Engineer: The target is a bacterial thiamine-binding protein domain-containing protein: MNVEVQAILFPYDGSRTAAVIKEFESALEAAGVLCVVGNMAVSCYGEMDTVLSTINTAYQAIAVTDKLSISLVIANDMPQIGRKT
The starting antibody Fv, numbered sequentially along each chain, is: VH: QVQLQQSGPRLVRPSQTLSLTCAISGDSVNASFATWSWIRQSPSRGLEWLGRTLYSGKWHNDYAVSVKSRITVNPDTSRNQFTLQLNSVTPEDTALYYCARLAYEINGGTSEFSEYWGQGTLVTVSS VL: QSALTQPASVSGSPGQSITISCTGTSSDVVNPDKVNWYQQHPDKAPKVLLYEASKRPSGVSSRFSGSKSGNTASLTISGLQAEDQADYHCSSLAINGELVFGGGTKLTVL

Predicted starting complex, target first:
């Protein structure tokens, strides 16, 4: 099923926030998960299993160098993808 | 440094299965934050992404809606390769087929996009 | 039809600048901040020129630059050279995980 996952990342070192968000975004997009960075959250879109597994892998990679917590909201109400002009 | 070498038949009859292989050197098919895709190109359709495989805690596959009912992309860690199977081909599947590695290199607050493409295989679907 | 629209062809003279547009047909499909640009010479695989609309990988000339406005990403080639004659493609990751390509633009250097 396709989902939106809104992720809010809380690095313990606030000066690291931009770098951690960029690493998270890049890791998800490398897996084909579209991310949109908003004011308060990173919105991640895709097939649920892929999105959640990739978030798990990205969190673990970031946790090697950074202490952080993450809050996730999973929604199953996604726009349909149109291929028409 | 990373190299992708394609192999497989160049002529396939209608209704049969098109099978191509992409052998990888300089990286592992289960590398983190990389995807292994098949992309084809024809004069009428341009570049068209078909599907991908990736390892992220487990194997994940994503396919283009246009081919989802007919396509399989399989990783093979023992041979360090990934394959395309496209079932029930028609002449509209005639195209130049590429495999590609698309990845971000993740380095402590920085990331850089990288890509590597195979040499291409022109596959003709004809009686 | 592609969800990303490019002009079919553009042309320019050596030393001039040209711009190639890539416009999404739906805001749900295209994020202009996430468009990649590819150069493809005849009988060769595509090669990435820009990612994330304007970032250049190592080894790509600064003559290639990118910008965005609204639903449109643009590739600009300055100081046009004969070797720039090629096909140019834009791509974007769609919300459903598909990688979408534009129809391609043939650049002729006159």
């Amino acid at each position: 099923m396709n989902v939106e996952v809104q992720a809010i990342l809380f690095p313990y070192d606030g000066s690291r926030t931009a770098a951690v968000i960029k690493e998270f975004e890049s890791a998800l997009e490398a897996a084909g998960v579209l991310c949109v960075v908003g004011n308060m959250a990173v919105s991640c879109y895709g097939e649920m299993d892929t999105v959640l597994s990739t978030i798990n892998t990205a969190y673990q990679a970031i946790a090697v160098t950074d202490k952080l917590s993450i809050s996730l909201v999973i929604a199953n109400d996604m726009p349909q993808i149109g291929r028409k002009t | 440094q990373v190299q992708l070498q394609q192999s497989g038949p160049r002529l396939v009859r209608p209704s049969q299965t098109l099978s191509l292989t992409c052998a990888i050197s300089g990286d592992s098919v289960n590398a983190s934050f990389a995807t292994w895709s098949w992309i084809r190109q024809s004069p009428s359709r341009g570049l068209e992404w078909l599907g991908r495989t990736l390892y992220s805690g487990k194997w994940h596959n994503d396919y283009a809606v246009s081919v989802k009912s007919r396509i399989t992309v399989n990783p093979d860690t023992s041979r360090n390769q990934f394959t395309l199977q496209l079932n029930s081909v028609t002449p509209e599947d005639t195209a130049l087929y590429y495999c590609a590695r698309l990845a971000y290199e993740i380095n402590g607050g920085t990331s850089e996009f990288s890509e590597y493409w195979g040499q291409g295989t022109l596959v003709t679907v004809s009686s | 039809q592609s969800a990303l629209t490019q002009p079919a062809s553009v042309s320019g003279s050596p030393g001039q600048s040209i711009t190639i547009s890539c416009t999404g047909t739906s805001s749900d499909v295209v994020n202009p901040d996430k468009v990649n640009w590819y150069q493809q010479h005849p009988d060769k695989a595509p090669k990435v020129l820009l990612y994330e609309a304007s970032k250049r990988p190592s080894g790509v000339s600064s003559r290639f630059s990118g910008s965005k406005s609204g639903n449109t990403a643009s590739l600009t080639i300055s100081g046009l050279q004969a070797e720039d004659q090629a096909d140019y493609h834009c791509s974007s990751l769609a919300i459903n995980g598909e990688l979408v390509f534009g129809g391609g633009t043939k650049l002729t250097v006159l």

Analyst: All structures and binding outcomes here are predictions, with no measurements behind them.

Engineer: The first step is VL L93K with VL G97N. L93 rests against target G32, V33 and L34, while G97 grazes G32. True or false: the pair strengthens predicted binding.

Analyst: False; it gets far weaker, and the start remains the running best. No reliable pose emerges. Lysine may be a poor match for that nonpolar patch, though either substitution could be responsible.

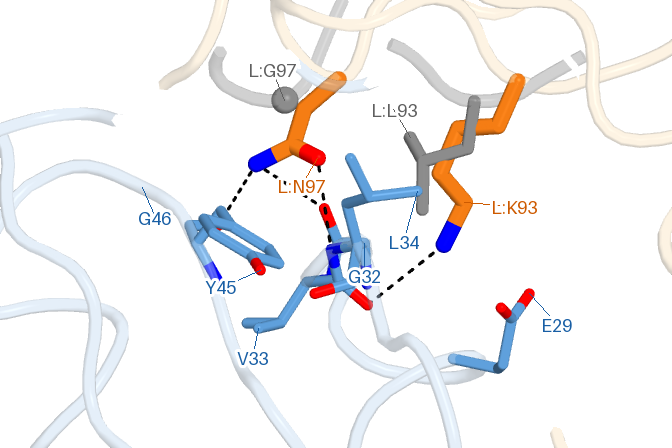
VL L93K and G97N near target G32, V33 and L34, with old side chains gray, new ones orange and target residues blue. Here and below, any dashes link polar atoms that lie close in one sampled model; a bond that most other predictions lack is treated as absent in the text.

Engineer: VH A31 has no stable contact, VL V29 grazes target I81, and VL I95 meets target L34, Y45, M78 and I81. With VH A31K, VL V29Y and VL I95L, would you expect a stronger or weaker binder?

Analyst: Stronger, and all three carry forward. Y29 lies against target L34, V36 and I81, L95 keeps L34 and Y45, and K31 stays unengaged. The larger tyrosine plausibly covers this hydrophobic patch better, but its effect isn't isolated.

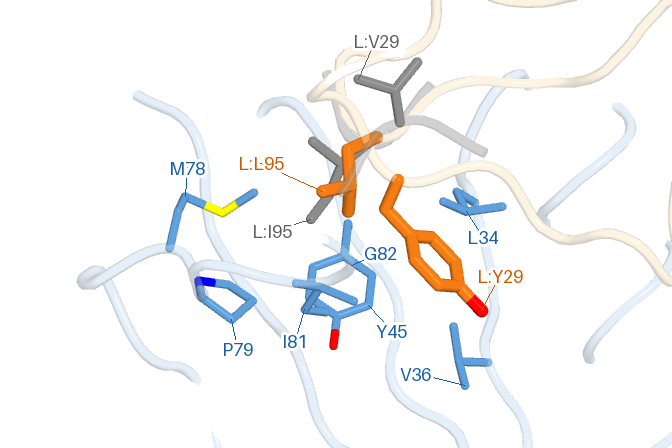
VL I95L and V29Y beside target L34, V36, Y45 and I81.

Engineer: VH L54 touches target A31, and VL P57 has no regular partner. Is predicted binding lower or higher after VH L54F and VL P57L?

Analyst: Neither; it is essentially the same, so neither is kept. F54 reaches target T50 as well as A31, while L57 remains out of contact. The added packing brings no net gain in this pairing.

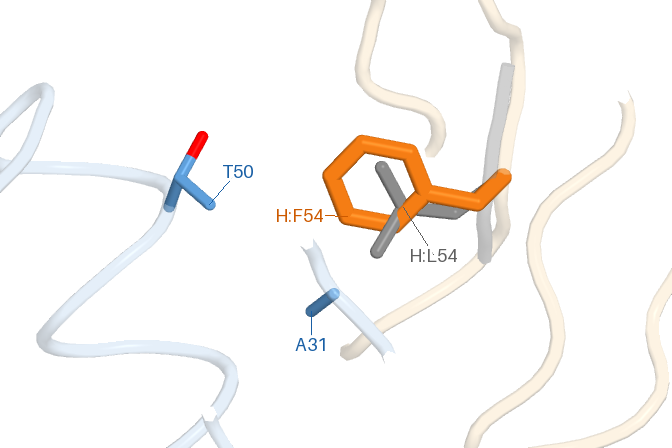
VH L54F beside target A31 and T50.

Engineer: VH H60 sits against target D49 and T50, hydrogen-bonding to T50. Determine whether predicted binding rises after VH H60R.

Analyst: No, it stays flat, and the running best stands. R60 touches T50 and bonds to the target A31 backbone, but VH S56 trades its bonds to target T54 for a bond to T57, and VH T35 loses A31. Gains and losses may cancel.

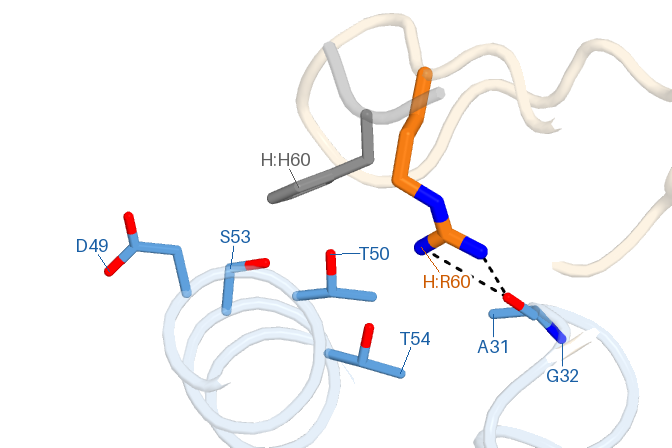
VH H60R near target A31, D49 and T50.

Engineer: VH T35 leans on target A31. Would VH T35S together with VH H60R be expected to bind better or worse than the running best?

Analyst: Better, and both are kept. S35 only brushes target A30, while R60 bonds to target T54 as well as the A31 backbone. Since H60R alone is neutral, T35S makes the difference here, perhaps by giving the arginine room to settle.

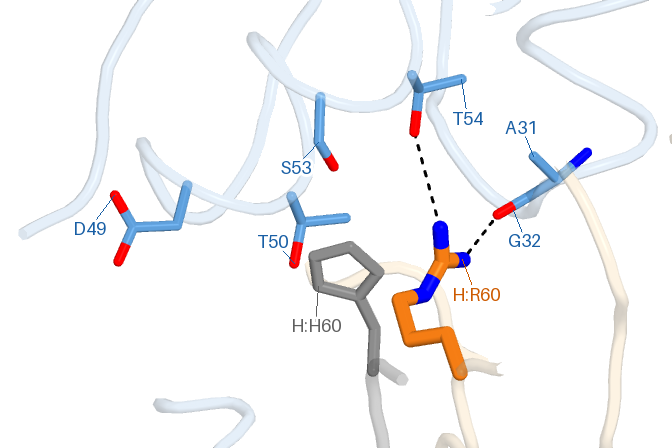
VH H60R near target A31, T50 and T54.

Engineer: The VH G109 backbone hydrogen-bonds to target E23, and VL N96 has no lasting contact. True or false: VH G109R with VL N96I strengthens modelled binding.

Analyst: False; it gets much weaker, and both are dropped. There is no dependable pose to explain why. Glycine may help CDR-H3 present its backbone to E23, but N96I could also contribute.

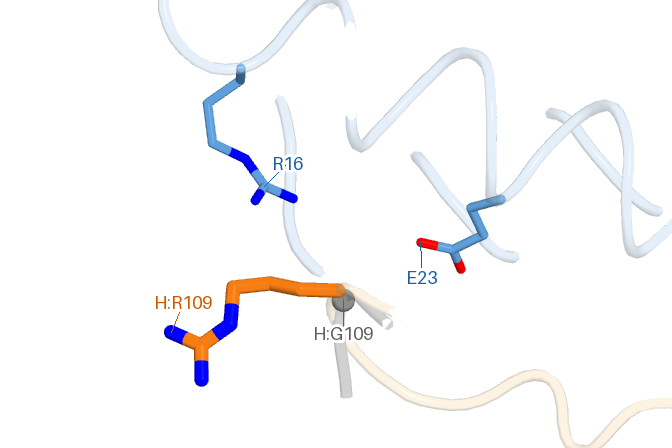
VH G109R near target R16 and E23.

Engineer: VL A94 just brushes target L34, and VL N96 is still unengaged. If VL A94L and N96W were made, would you predict a stronger or weaker binder?

Analyst: Weaker, so neither stays. W96 reaches target N2, G46, M78 and R83, and L94 still only brushes L34. Meanwhile VH R60 loses its bond to target T54, and VH S56 its packing against T57. The added bulk may disturb the CDR-H2 fit.

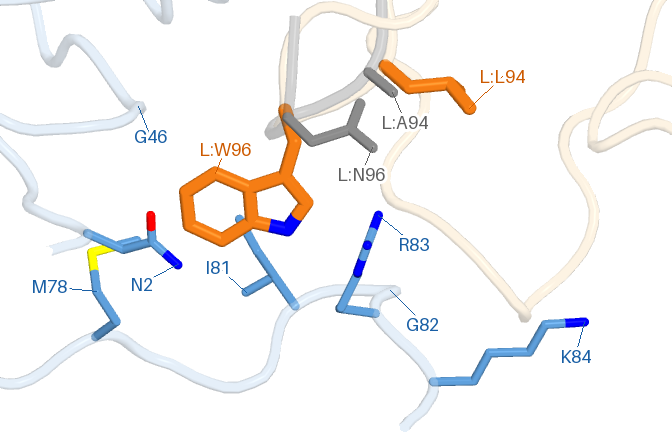
VL N96W and A94L near target N2, G46, M78 and R83.

Engineer: VH L54 touches target A31, and VL L93 lies across target E29, G32, V33 and L34. Is computed binding lower or higher after VH L54D and VL L93N?

Analyst: Far lower, and the pair is discarded. The binder can't be placed with confidence. Both leucines become polar residues, which are probably costly to bury against these largely nonpolar spots.

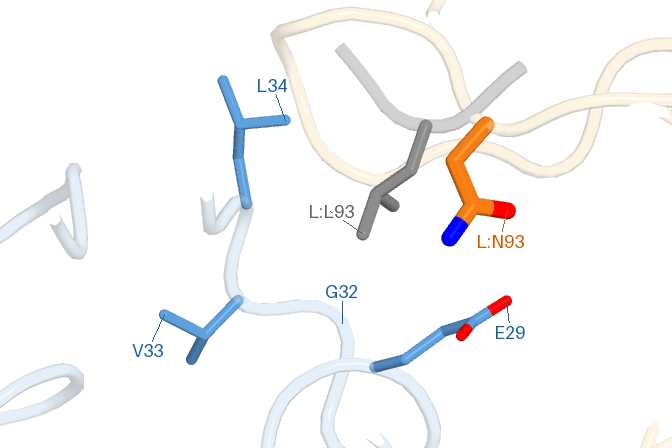
VL L93N beside target E29, G32, V33 and L34.

Engineer: With VH L54 still against target A31, determine whether predicted binding rises after VH L54F alone.

Analyst: Yes, it rises, giving a new running best. F54 spans target A31 and T50, and the pose shifts: VH S35 bonds to the target A30 backbone, and VH F33 regains target A61. The ring probably fills the space better. Its earlier neutral result comes with VL P57L and without VH S35 and R60, so context seems to matter.

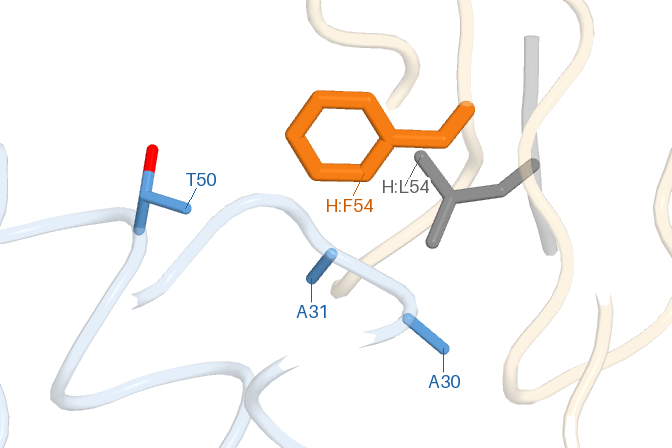
VH L54F beside target A30, A31 and T50.

Engineer: VH F54 now covers target A31 and T50, and VL S27 skims target I81 and G82. Would VH F54G with VL S27M be predicted to bind better or worse than the running best?

Analyst: Far worse, so both are rejected. Neither new residue holds a contact, and VH S35 and S56 lose hydrogen bonds. Removing the ring likely leaves a gap and loosens its neighbours, although M27 may share the blame.

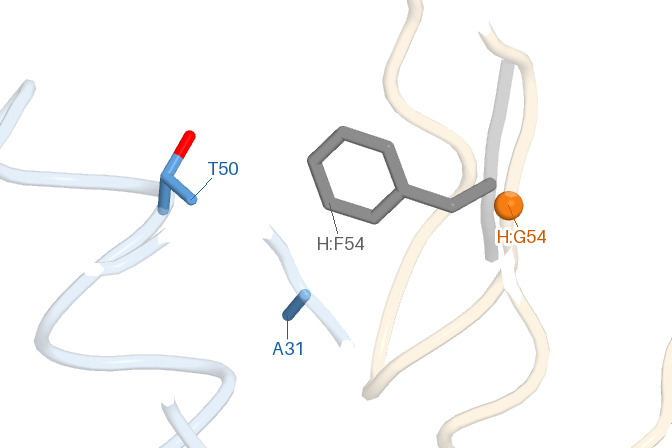
VH F54G beside target A31 and T50.

Engineer: VH F33 nestles among target A27, T57, A58 and A61. VH R60 now forms a salt bridge with target D49 and bonds to T50. True or false: VH F33I with R60S strengthens predicted binding.

Analyst: False; it weakens greatly, and the running best holds. No trustworthy pose results. Losing aromatic packing and a charge pair together is a plausible cause, but their shares can't be separated.

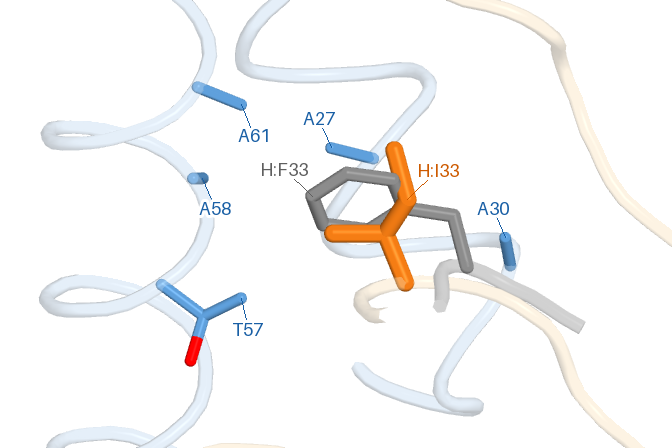
VH F33I among target A27, T57, A58 and A61.

Engineer: VH R52 grazes target G32, and VH S56 hydrogen-bonds to target S53 and T54. With VH R52V and S56H, would you expect a stronger or weaker binder?

Analyst: Much weaker, and neither is kept. The binder takes a different pose, with H56 against target Q6, I8 and S71 through V73, and V52 skimming target N39. Histidine may be too large for the serine's place on the helix, though R52V could matter too.

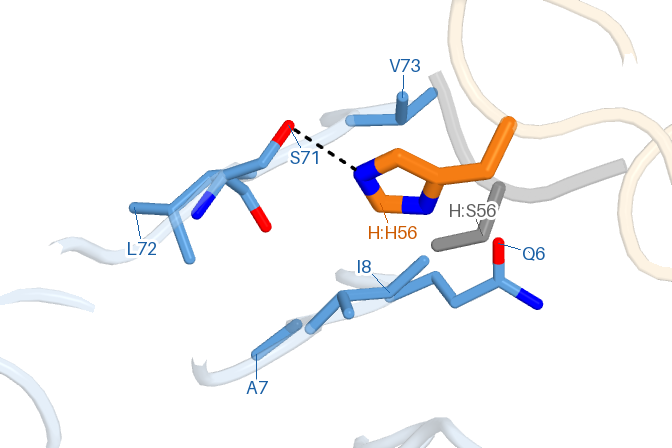
VH S56H near target Q6, I8 and S71, with the old binder laid onto the new pose.

Engineer: VH S32 has no firm contact, VH R60 engages target D49 and T50, and VH G109 bonds to target E23. Is modelled binding lower or higher after VH S32D, R60Y and G109R?

Analyst: Far lower, so none carries forward. Tyrosine can't replace the salt bridge, and arginine may constrain the glycine loop, but without a reliable pose the cause stays uncertain.

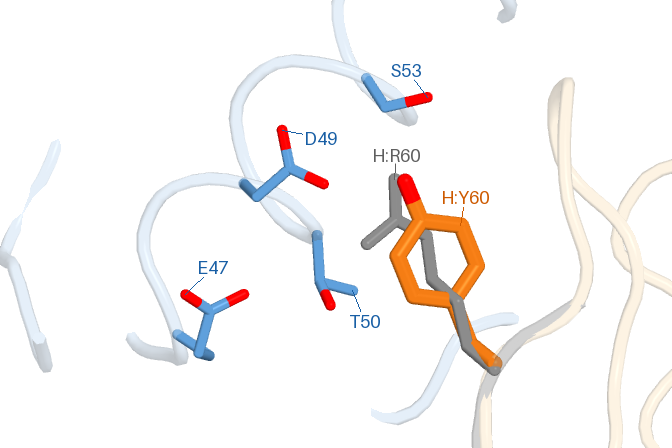
VH R60Y near target D49 and T50, with the variant laid onto the earlier design's pose.

Engineer: VH I106 rests on target E23, and VL Y29 on target I81. Determine whether computed binding rises after VH I106F and VL Y29D.

Analyst: No, it falls, and both are dropped. F106 adds target A27, but VH G108 loses its backbone bond to E23, and D29 only skims target L34 and I81. Charge beside that hydrophobic patch, a displaced CDR-H3, or both could explain it.

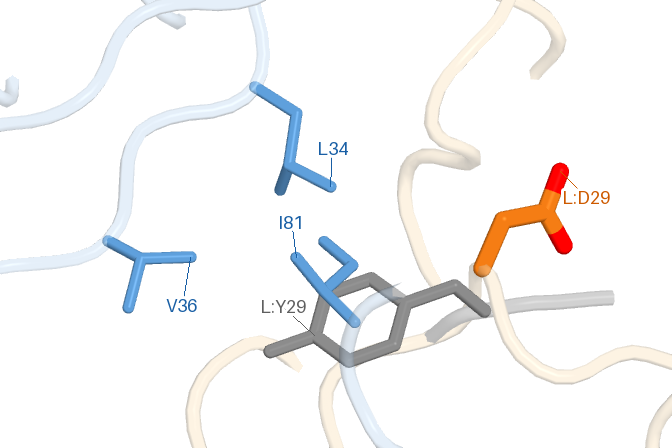
VL Y29D beside target L34, V36 and I81.

Engineer: VH N107 brushes target E23, VH G109 bonds to it, and VL L93 contacts target E29, G32 and L34. Would VH N107Y, VH G109N and VL L93R be expected to bind better or worse than the running best?

Analyst: Far worse, and all are discarded. No convincing pose forms. This fits a preference for the glycine and the leucine, without showing which matters more.

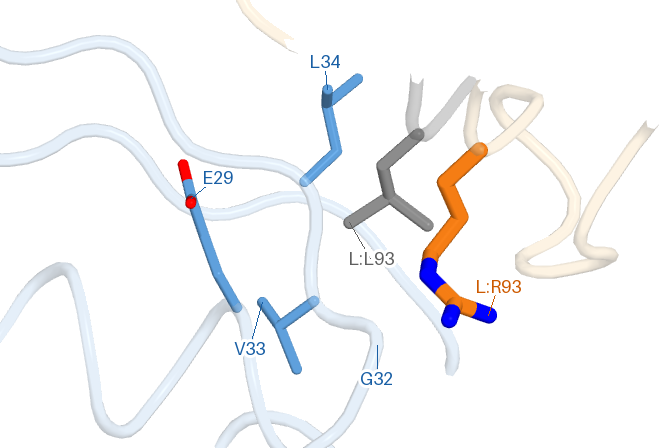
VL L93R beside target E29, G32, V33 and L34.

Engineer: VH R60 still engages target D49 and T50, and VH G109 target E23. True or false: VH R60H with G109R strengthens predicted binding.

Analyst: False; it gets weaker, leaving the running best unchanged. H60 touches D49 without a salt bridge, and R109 has no stable contact. VH K58 now pairs with D49, which apparently doesn't offset these losses and those of CDR-H2 bonds to target S53.

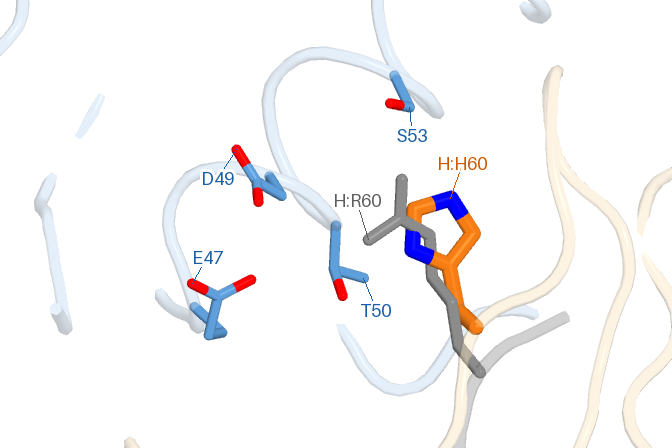
VH R60H near target D49, T50 and S53.

Engineer: Neither VH V29 in CDR-H1 nor VL P32 in CDR-L1 holds a target contact. Is predicted binding lower or higher after VH V29I and VL P32F?

Analyst: Higher, and both are kept. Neither new residue steadily touches the target, and VH R60 loses its bond to target T50, so the contacts don't explain the gain. An effect on loop shape is possible.

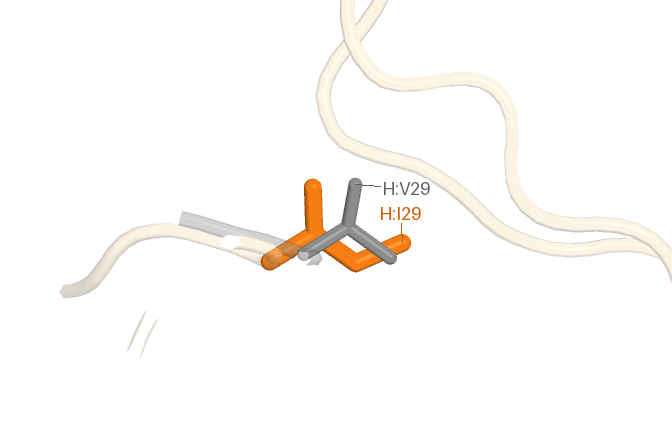
VH V29I, with no target residue close enough to be drawn.

Engineer: Which design is best overall?

Analyst: That one, with a confident modelled interface and far better predicted binding than the start. It carries VH V29I, A31K, T35S, L54F and H60R, plus VL V29Y, P32F and I95L: VH: QVQLQQSGPRLVRPSQTLSLTCAISGDSINKSFASWSWIRQSPSRGLEWLGRTFYSGKWRNDYAVSVKSRITVNPDTSRNQFTLQLNSVTPEDTALYYCARLAYEINGGTSEFSEYWGQGTLVTVSS VL: QSALTQPASVSGSPGQSITISCTGTSSDYVNFDKVNWYQQHPDKAPKVLLYEASKRPSGVSSRFSGSKSGNTASLTISGLQAEDQADYHCSSLALNGELVFGGGTKLTVL

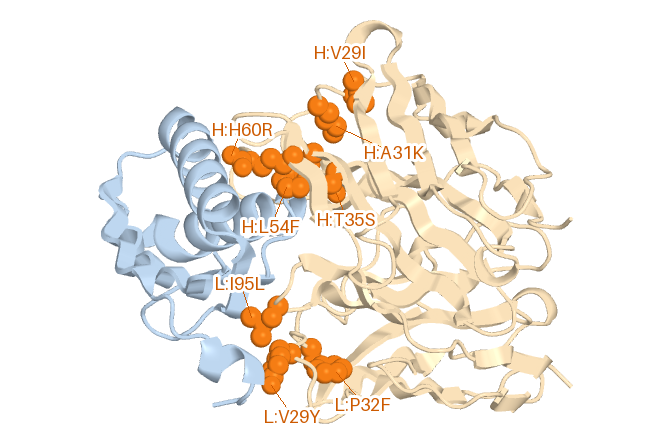
The final complex, with the target pale blue, the binder pale orange and side chains that differ from the start as orange spheres.

Engineer: What does this target want from a binder?

Analyst: The predictions favor aromatic rings against its small helical residues: VH F33 on target A27, T57, A58 and A61, and VH F54 on A31 and T50. Beside them they favor small hydrogen-bonding side chains, VH S35 and S56, with VH R60 pairing with target D49. In CDR-H3, VH Y104 and I106 pack around target S26, while VH G108 and G109 offer their backbones to target E23.

On VL, they favor hydrophobic or aromatic side chains: L93 on target G32 through L34, L95 on L34 and Y45, and Y29 on I81. VL K34 pairs with target E25 and E29, and VL E52 with target K22, though no step tests those pairs.

They argue against polar or charged residues at VL 93, aspartate or glycine at VH 54, replacing VH G109, and bulk at VH 56 or VL 96. Each warning comes from combined substitutions, so individual blame is uncertain. New contacts alone are no guarantee of better predicted binding, especially when existing hydrogen bonds are lost.